# Reading a minibinder's interface with a tautomerase

The target is a small tautomerase. Its binding site consists of an exposed beta strand, the helix alongside it and the hydrophobic groove between them.

Target sequence: MPIIRVEIQEGRSPEAKERLIAALTADAVEILEVRPEQVRVLIYELPKAHWGIAGQSVARRDREKEV

Starting sequence of the 94-residue minibinder: DEEEELEIRRAAEELRAELSSEGYSAKVDIRLDEERNWVEVRLRFEGTGDTVYLEMPPGDDNFKKLIEIVLRFFVRFIRILNGDERSDEFYRSQ

A model of the two together, with the target as the first chain:
Amino acid sequence: MPIIRVEIQEGRSPEAKERLIAALTADAVEILEVRPEQVRVLIYELPKAHWGIAGQSVARRDREKEV
Amino acid sequence: DEEEELEIRRAAEELRAELSSEGYSAKVDIRLDEERNWVEVRLRFEGTGDTVYLEMPPGDDNFKKLIEIVLRFFVRFIRILNGDERSDEFYRSQ
């Protein structure tokens, strides 16, 4: 039973997330030769301020990339 | 099991090399869970930190299906998630 877990920052549309779930499921069915009901897709969204990389939030890193 | 670990490391390097040849910067980690006989794959996009995690039983064909599906997922993430907010150049350029 394939489990696909996606951890992304906030800001994507509900429609994009729905398309992603459908596309990843279809790809698993095609490539792994499993039934759709065997595939789980979990999307975890975090605020940019709650996403830390190397000691800094993504929110801060985005401000520093404005050059 | 040592042979499996070597094949897993080669698969991870092949994935990284394929992604790099297309201009995408991502870290690939593959781990075998020997207690459950499962493969765990993690893709982390360097520019955004977005992560895809996949758990599946090992395949019979030297992880060819694993490599194929991971590359397919990577393309899906770029085109679907970027298409709403930004161009895919963000994922291509470091």

The binder's third strand pairs with the target's Ile3, Arg5 and Glu7, while its second helix lies along the target's helix, from Ala16 to Leu32. Every structure and binding verdict here comes from computation, with no experimental measurement behind it. Each mutant is made from, and compared with, the best design so far, called the working design.

## The helix face and the strand's entrance

The first mutant, Phe73Leu, replaces a binder ring that rests on the target's Ile4, Leu24 and Asp27. The prediction is a worse binder, so the starting design stays. Leucine keeps Ile4 and Leu24 but loses Asp27, and the binder's Tyr91 loses its hydrogen bond to the target's Arg12. The smaller side chain probably fills the groove less completely.

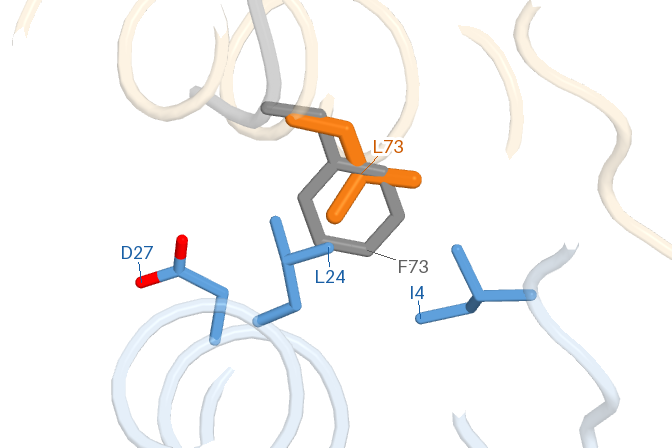
Phe73Leu beside the target's Ile4, Leu24 and Asp27, with the old side chain gray, the new one orange and target residues blue. Throughout, dashed lines are the polar contacts of just the one model drawn; the text follows the consensus of the predictions, so the two can differ.

Thr48Gln alters a binder loop residue that only grazes the target's Gln9, Trp51 and Ile53. The mutation makes predicted binding far worse and is dropped. No reliable bound arrangement emerges, and threonine's faint contacts do not explain so large an effect.

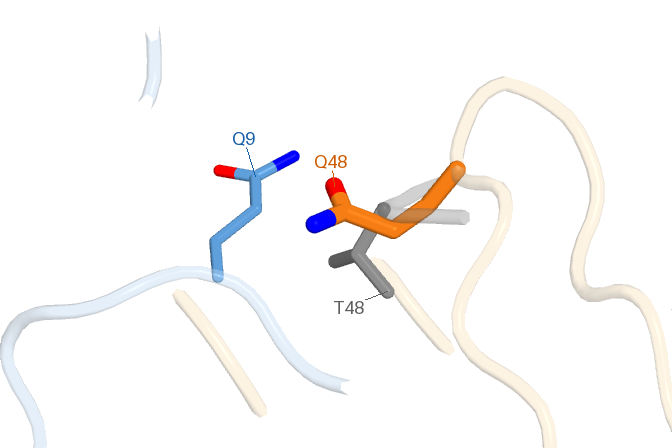
Thr48Gln near the target's Gln9.

The next mutant combines Gly49Asp, Asp50Ser, Tyr53Met and Phe73Ile. The binder's Gly49 brushes target Trp51, Asp50 touches target Ile8 and forms a salt bridge with Arg12, and Tyr53 meets target Arg5 through backbone and side chain, while Phe73 sits in the groove. The combination seems to hurt predicted binding and is discarded. Its placement is uncertain; losing the salt bridge or either ring could contribute.

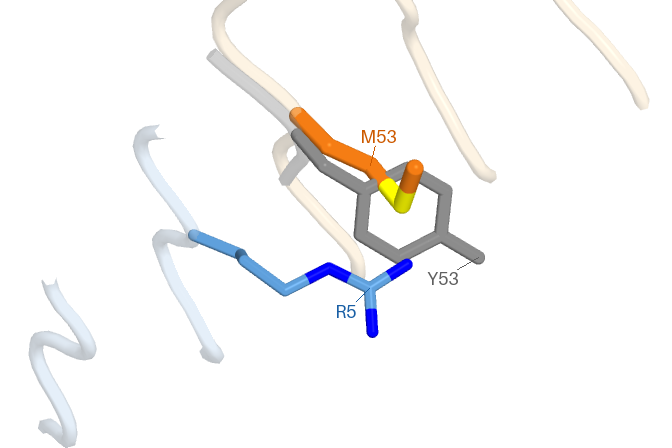
Tyr53Met beside the target's Arg5.

Asp50His changes only that binder aspartate against the target's Ile8 and Arg12. This variant will presumably bind more weakly, according to the model, and is not kept. It yields no dependable complex. Histidine cannot supply the negative charge, and its ring may fit this corner poorly.

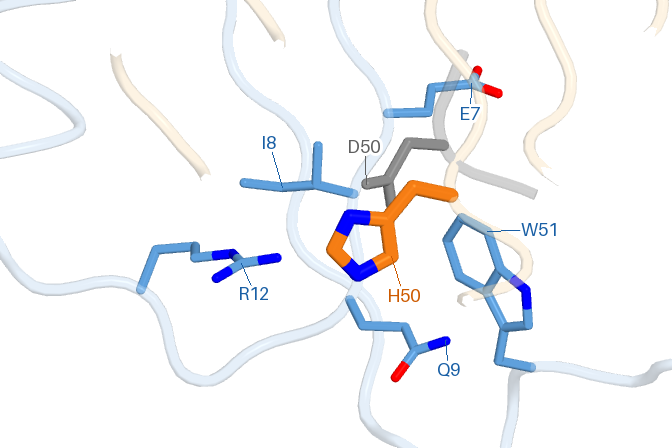
Asp50His among the target's Glu7, Ile8, Gln9, Arg12 and Trp51.

## The paired strands and neighboring helix

Tyr53Glu, Ile69Ala and Arg72Gln come together. The binder's Tyr53 lies on target Arg5, Ile69 covers target Ala28, Ile31 and Leu32, and Arg72 touches target Ile31 and forms salt bridges with Asp27 and Glu30. In this variant the predicted hold is stronger, and it becomes the working design.

Glu53 preserves the backbone pairing and packing with Arg5. Ala69 gives up Ala28, and Gln72 loses the salt bridges while still touching Asp27 and Ile31. The binder's Trp38 now meets target Ile3, and its Arg42 and Thr51 make polar contacts with target Glu7, although Tyr91 lets go of target Arg12. An acid near Arg5 and less bulk on the helix may seat the strands better, but no mutation can be credited individually.

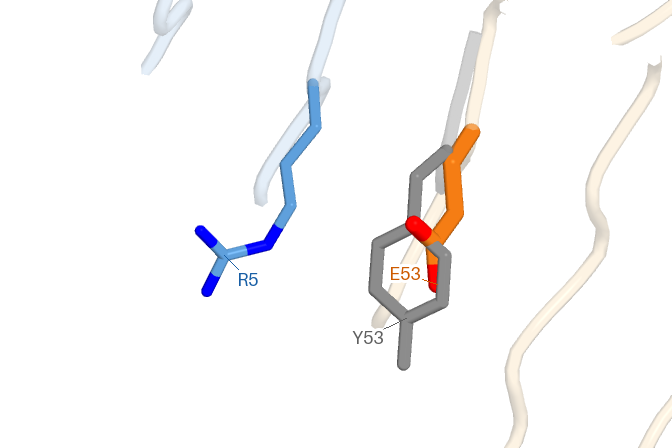
Tyr53Glu beside the target's Arg5.

Phe73Leu returns in this background, where the binder's ring touches target Ala28 as well as Ile4, Leu24 and Asp27. It is predicted to reduce affinity, so phenylalanine stays. Leucine reaches only Ile4 and Leu24. The binder's Phe77 gains target Leu20, but Glu53 and Glu55 stop packing on target Arg5, and Leu81 leaves target Ala16. The ring seems to help position the wider interface.

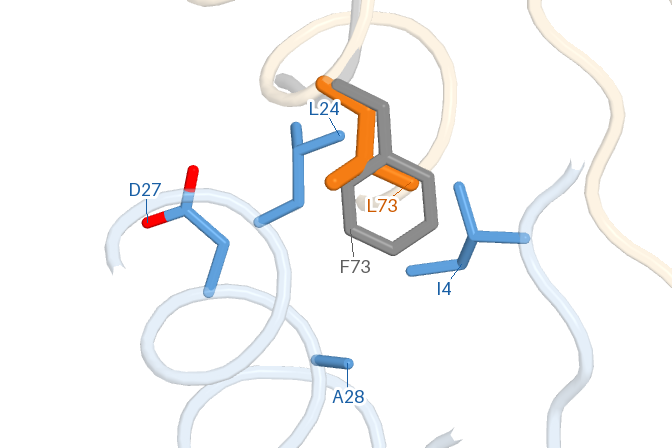
Phe73Leu with the target's Ile4, Leu24, Asp27 and Ala28.

Val52Ile enlarges a binder strand residue that scarcely meets the target's Arg5. The computed verdict is a better binder, and the mutation is carried forward. Isoleucine makes the same faint contact, so the contacts do not explain the gain. Its extra carbon might improve local packing while preserving the branched shape that strands favor.

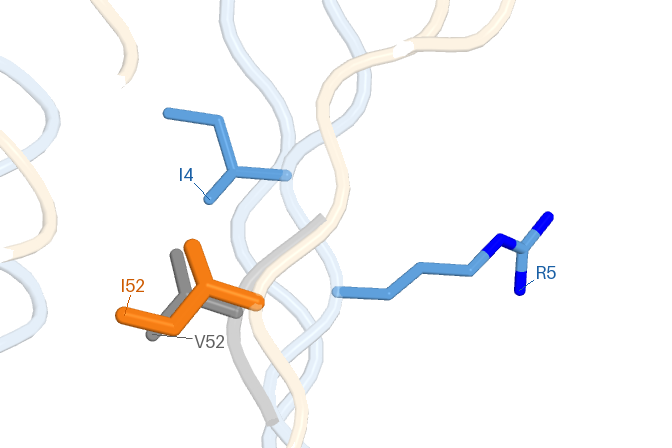
Val52Ile near the target's Ile4 and Arg5.

## The groove and its rim

Asp50Val, Phe73Leu and Phe77Met form the next mutant. The binder's Asp50 now rests only on target Ile8, Phe73 spans the groove, and Phe77 covers target Val6 and Ile8. The mutations make modelled binding far worse and are dropped. No credible complex results. Removing both rings plausibly leaves the groove underfilled, though only Phe73Leu has been tested alone.

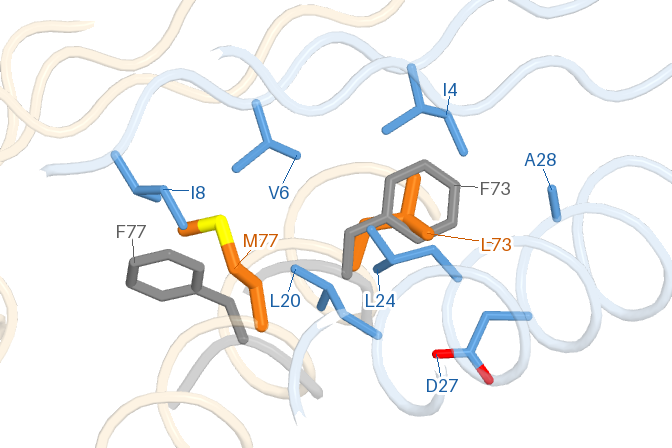
Phe73Leu and Phe77Met along the target's Ile4, Val6, Ile8, Leu20, Leu24, Asp27 and Ala28.

Another mutant changes the same rings through Phe73Tyr and Phe77Leu, adding Met56Ile and Glu68Val. The binder's Met56 touches target Pro2 and Leu32, and Glu68 leans on target Ile31. The set seems to hurt badly in the prediction and is discarded. The binder finds no settled position. Tyrosine may bring a hydroxyl into greasy surroundings, and leucine offers less surface than phenylalanine, but the causes cannot be separated.

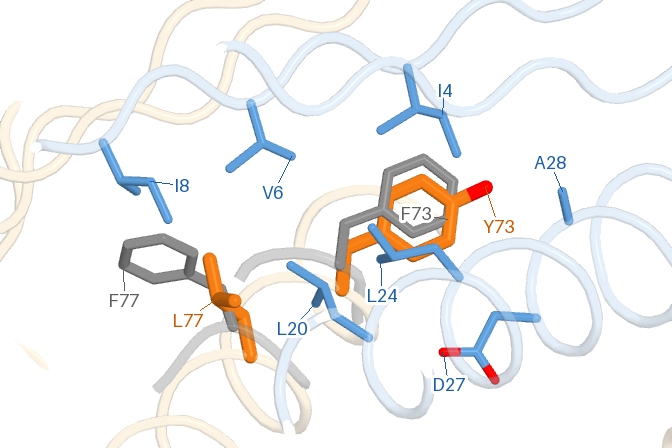
Phe73Tyr and Phe77Leu facing the target's Ile4, Val6, Ile8, Leu20, Leu24, Asp27 and Ala28.

Next come Asp50Val, Arg76Thr and Arg86Asn. The binder's Asp50 touches target Ile8, Arg76 lies across target Ala23 and Leu24 with a salt bridge to Asp27, and Arg86 has no lasting contact. Predicted binding is on par with the working design, which stays.

Val50 moves onto target Trp51, Thr76 retains Ala23 and Leu24 and hydrogen-bonds to Asp27, and Asn86 remains free. The binder's Thr48 gains a backbone hydrogen bond to target Trp51, while Glu53 trades packing on target Arg5 for a salt bridge. Neither Asp50's charge nor Arg76's appears essential here.

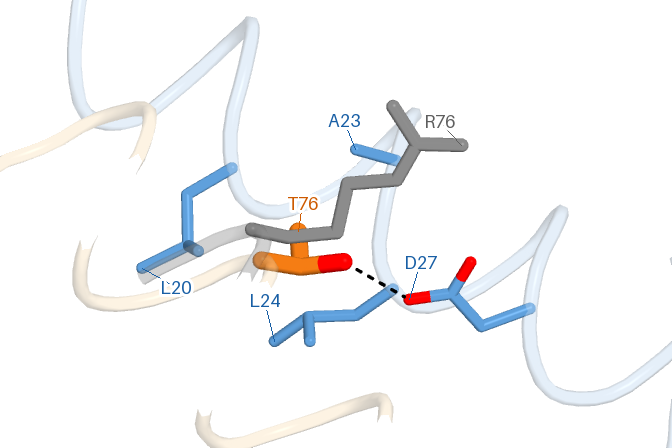
Arg76Thr beside the target's Leu20, Ala23, Leu24 and Asp27.

Glu53Gln, Phe73Leu, Arg76Phe and Asp84Glu alter the binder's contact with target Arg5, its ring over Leu24, its salt bridge to Asp27 and a currently unengaged loop residue. The modelled hold is far weaker, and none is kept.

Gln53 retains only backbone pairing, Leu73 loses target Ile4 and Ala28, Phe76 touches only Ala23, and Glu84 stays unengaged. The binder's Ile52 gains target Ile4, Val6 and Leu24, but Gln72 leaves target Asp27 and Ile80 leaves target Ala16 and Arg19. The helix probably sits less snugly, with Asp27 deprived of a polar partner.

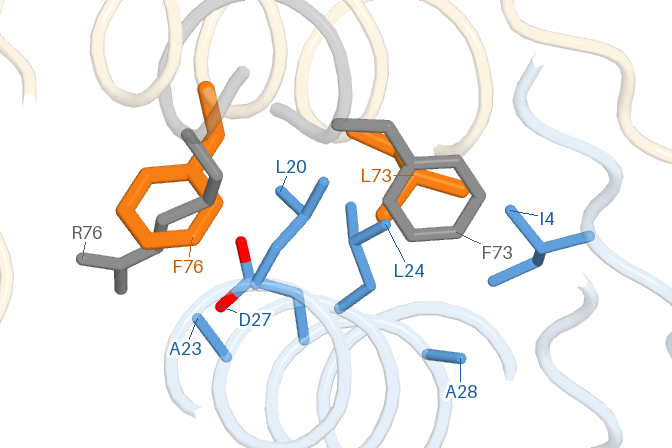
Phe73Leu and Arg76Phe near the target's Ile4, Leu20, Ala23, Leu24, Asp27 and Ala28.

Thr48Val, Leu54Phe, Leu66His and Ile80Glu follow. The binder's Thr48 skims target Trp51, Leu54 presses on target Leu32, Leu66 just reaches that leucine, and Ile80 covers target Ala16, Arg19 and Leu20. The combination is predicted to reduce affinity sharply and is dropped. No trustworthy arrangement remains. Placing a charge against Leu20 could be costly, as could crowding Leu32.

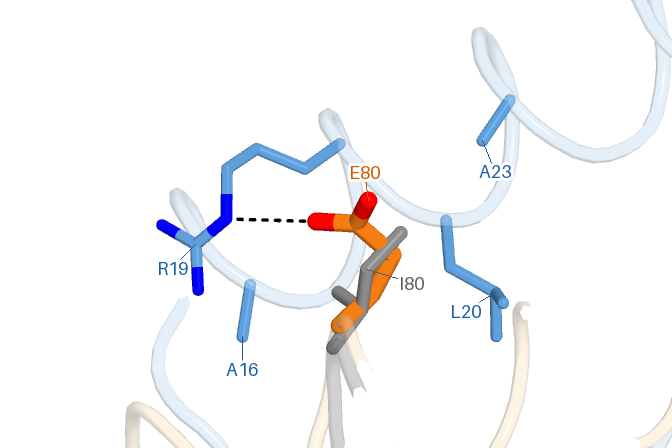
Ile80Glu facing the target's Ala16, Arg19, Leu20 and Ala23.

## The binder's tail and the Arg12 corner

Ser87Gly changes a binder tail residue with no persistent target contact. The prediction is a roughly neutral change, so the working design stands. Glycine also stays clear of the target, which probably explains the indifference.

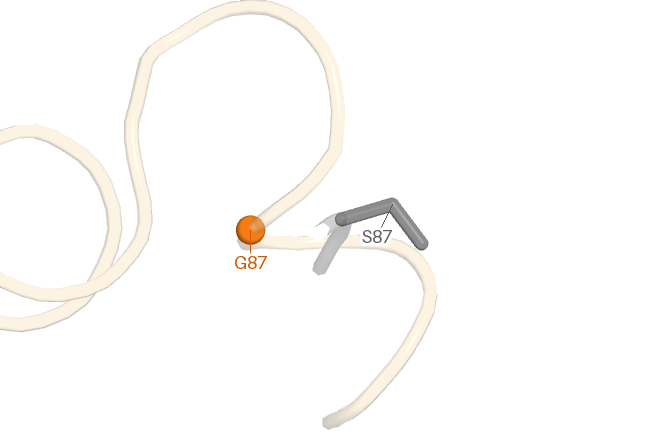
Ser87Gly, with no target residue close enough to draw.

Asp50Gly, Ala69Asn, Ile80Tyr and Arg86Trp are made together. The binder's Asp50 touches target Ile8, Ala69 meets target Ile31 and Leu32, Ile80 covers target Ala16, Arg19 and Leu20, and Arg86 is free. They make computed binding far worse and are discarded. The complex is too uncertain to inspect. Asparagine may suit the hydrophobic patch poorly, tyrosine may be too bulky, and glycine may loosen the strand.

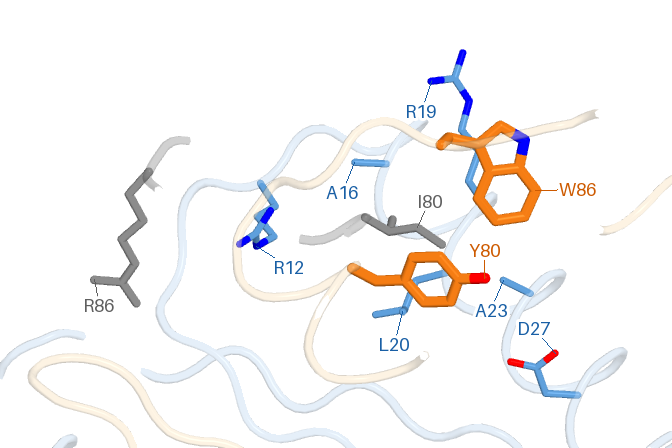
Ile80Tyr and Arg86Trp near the target's Arg12, Ala16, Arg19, Leu20, Ala23 and Asp27.

The next mutant carries Glu55Asp, Glu68Gln, Phe77Trp and Leu81Gln. The binder's Glu55 pairs with target Ile3 and both packs on and salt-bridges Arg5. Glu68 touches target Ile31, Phe77 covers target Val6 and Ile8, and Leu81 nestles among target Ile8, Arg12, Ala16, Lys17 and Leu20. These changes seem to hurt predicted binding greatly and are not kept.

The binder shifts. Asp55 keeps the pairing and salt bridge but loses its packing, and Gln68 disengages. Trp77 leaves Val6 and extends to Arg12, Ala16 and Leu20, hydrogen-bonding to Ala16's backbone, while Gln81 retains only Arg12. Despite gains at the binder's Thr48 and Ile52, its Glu53, Leu54 and Met56 lose packing on target Arg5, Leu32 and Pro2, respectively. A larger ring beside a polar replacement for leucine may pull the interface out of alignment.

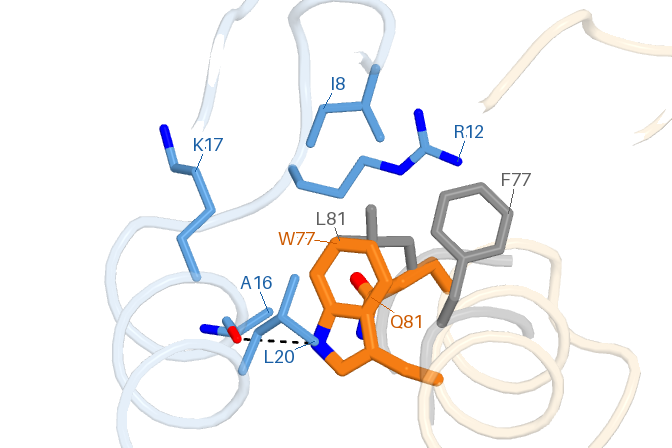
Phe77Trp and Leu81Gln with the target's Ile8, Arg12, Ala16, Lys17 and Leu20, the old binder overlaid on the new pose.

## The flanks and center of the site

Thr48Ser, Thr51Val, Arg76Thr and Phe90Gln are combined. The binder's Thr48 grazes target Trp51, Thr51 hydrogen-bonds to target Glu7, Arg76 contacts target Ala23, Leu24 and Asp27, and Phe90 has no regular partner. This variant is expected to bind more strongly and becomes the working design.

Ser48 still grazes Trp51, Val51 keeps the backbone pairing and packs on Glu7, Thr76 retains its neighbors with a hydrogen bond replacing the Asp27 salt bridge, and Gln90 stays free. The binder's Glu55 loses its salt bridge to target Arg5, and Ile80 loses target Ala16. Valine's preference for strands may help, but the gain belongs to the group.

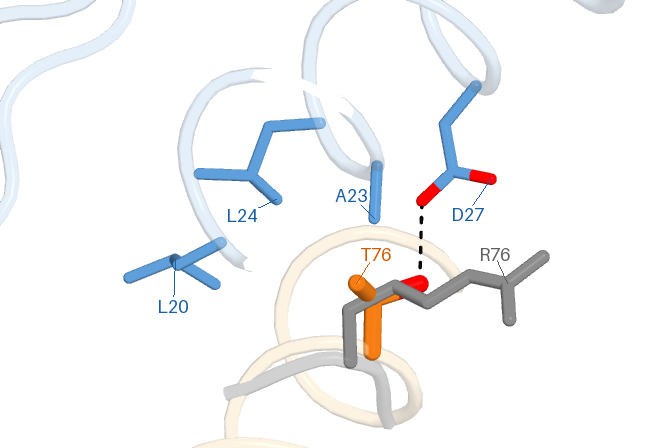
Arg76Thr against the target's Leu20, Ala23, Leu24 and Asp27.

Asp50Val, Lys65Pro and Phe73Leu change the binder's contact with target Ile8, a helix residue skimming target Ile31, Leu32 and Glu33, and the ring in the groove. The predicted hold is weaker, so the working design stays. Val50 keeps Ile8, Pro65 loses Glu33, and Leu73 loses Ala28. This fits the earlier Phe73Leu results, though proline may also disturb the helix.

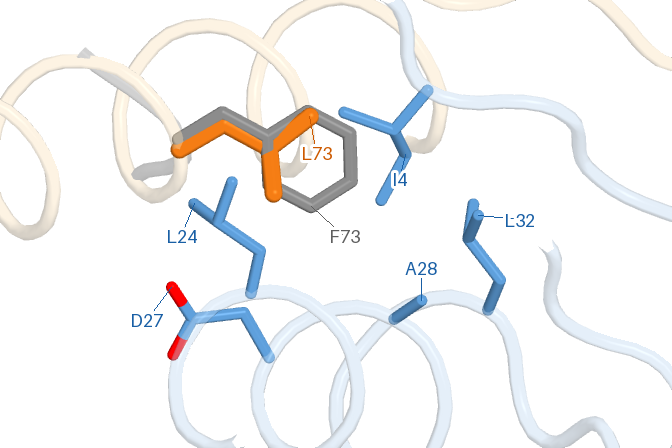
Phe73Leu among the target's Ile4, Leu24, Asp27, Ala28 and Leu32.

## The whole interface

The best design carries Thr48Ser, Thr51Val, Val52Ile, Tyr53Glu, Ile69Ala, Arg72Gln, Arg76Thr and Phe90Gln. It is predicted to bind far better than the start, with a confidently modelled interface.

Final sequence: DEEEELEIRRAAEELRAELSSEGYSAKVDIRLDEERNWVEVRLRFEGSGDVIELEMPPGDDNFKKLIEAVLQFFVTFIRILNGDERSDEQYRSQ

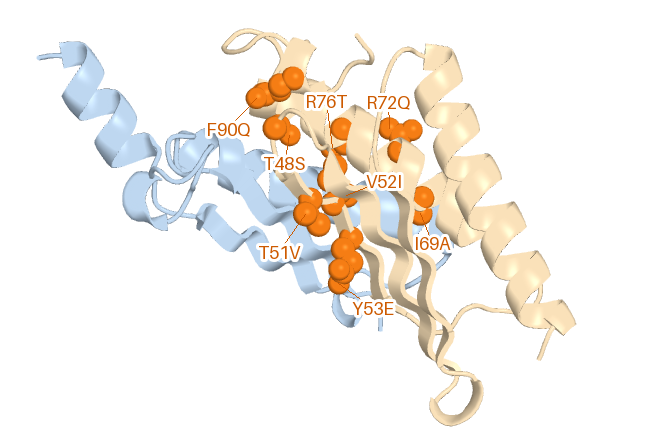
The final complex, with the target pale blue, the binder pale orange and side chains that differ from the start as orange spheres.

The predictions favor a binder strand whose positions 51, 53 and 55 pair with the target's Glu7, Arg5 and Ile3. Valine at 51, isoleucine at 52 and glutamate at 53 suit it, with the binder's Trp38 and Arg42 supporting from the neighboring strand. At its entrance, Ser48 is accommodated and position 50 can accept valine, whereas Gln48 and His50 each fare worse.

In the groove, the predictions most clearly favor the binder's Phe73 over the target's Ile4, Leu24 and Ala28. They also support keeping Phe77, Ile80 and Leu81 along the target's Val6, Ile8 and Leu20, and Leu54 and Met56 against its Leu32, although these were changed only in combinations. At the rim, a small Ala69 suffices against target Ile31 and Leu32, and neutral, polar Gln72 and Thr76 serve target Asp27 without salt bridges. The changes to avoid, on this computed evidence, are shrinking Phe73 and putting polar or oversized side chains into the hydrophobic row beside it.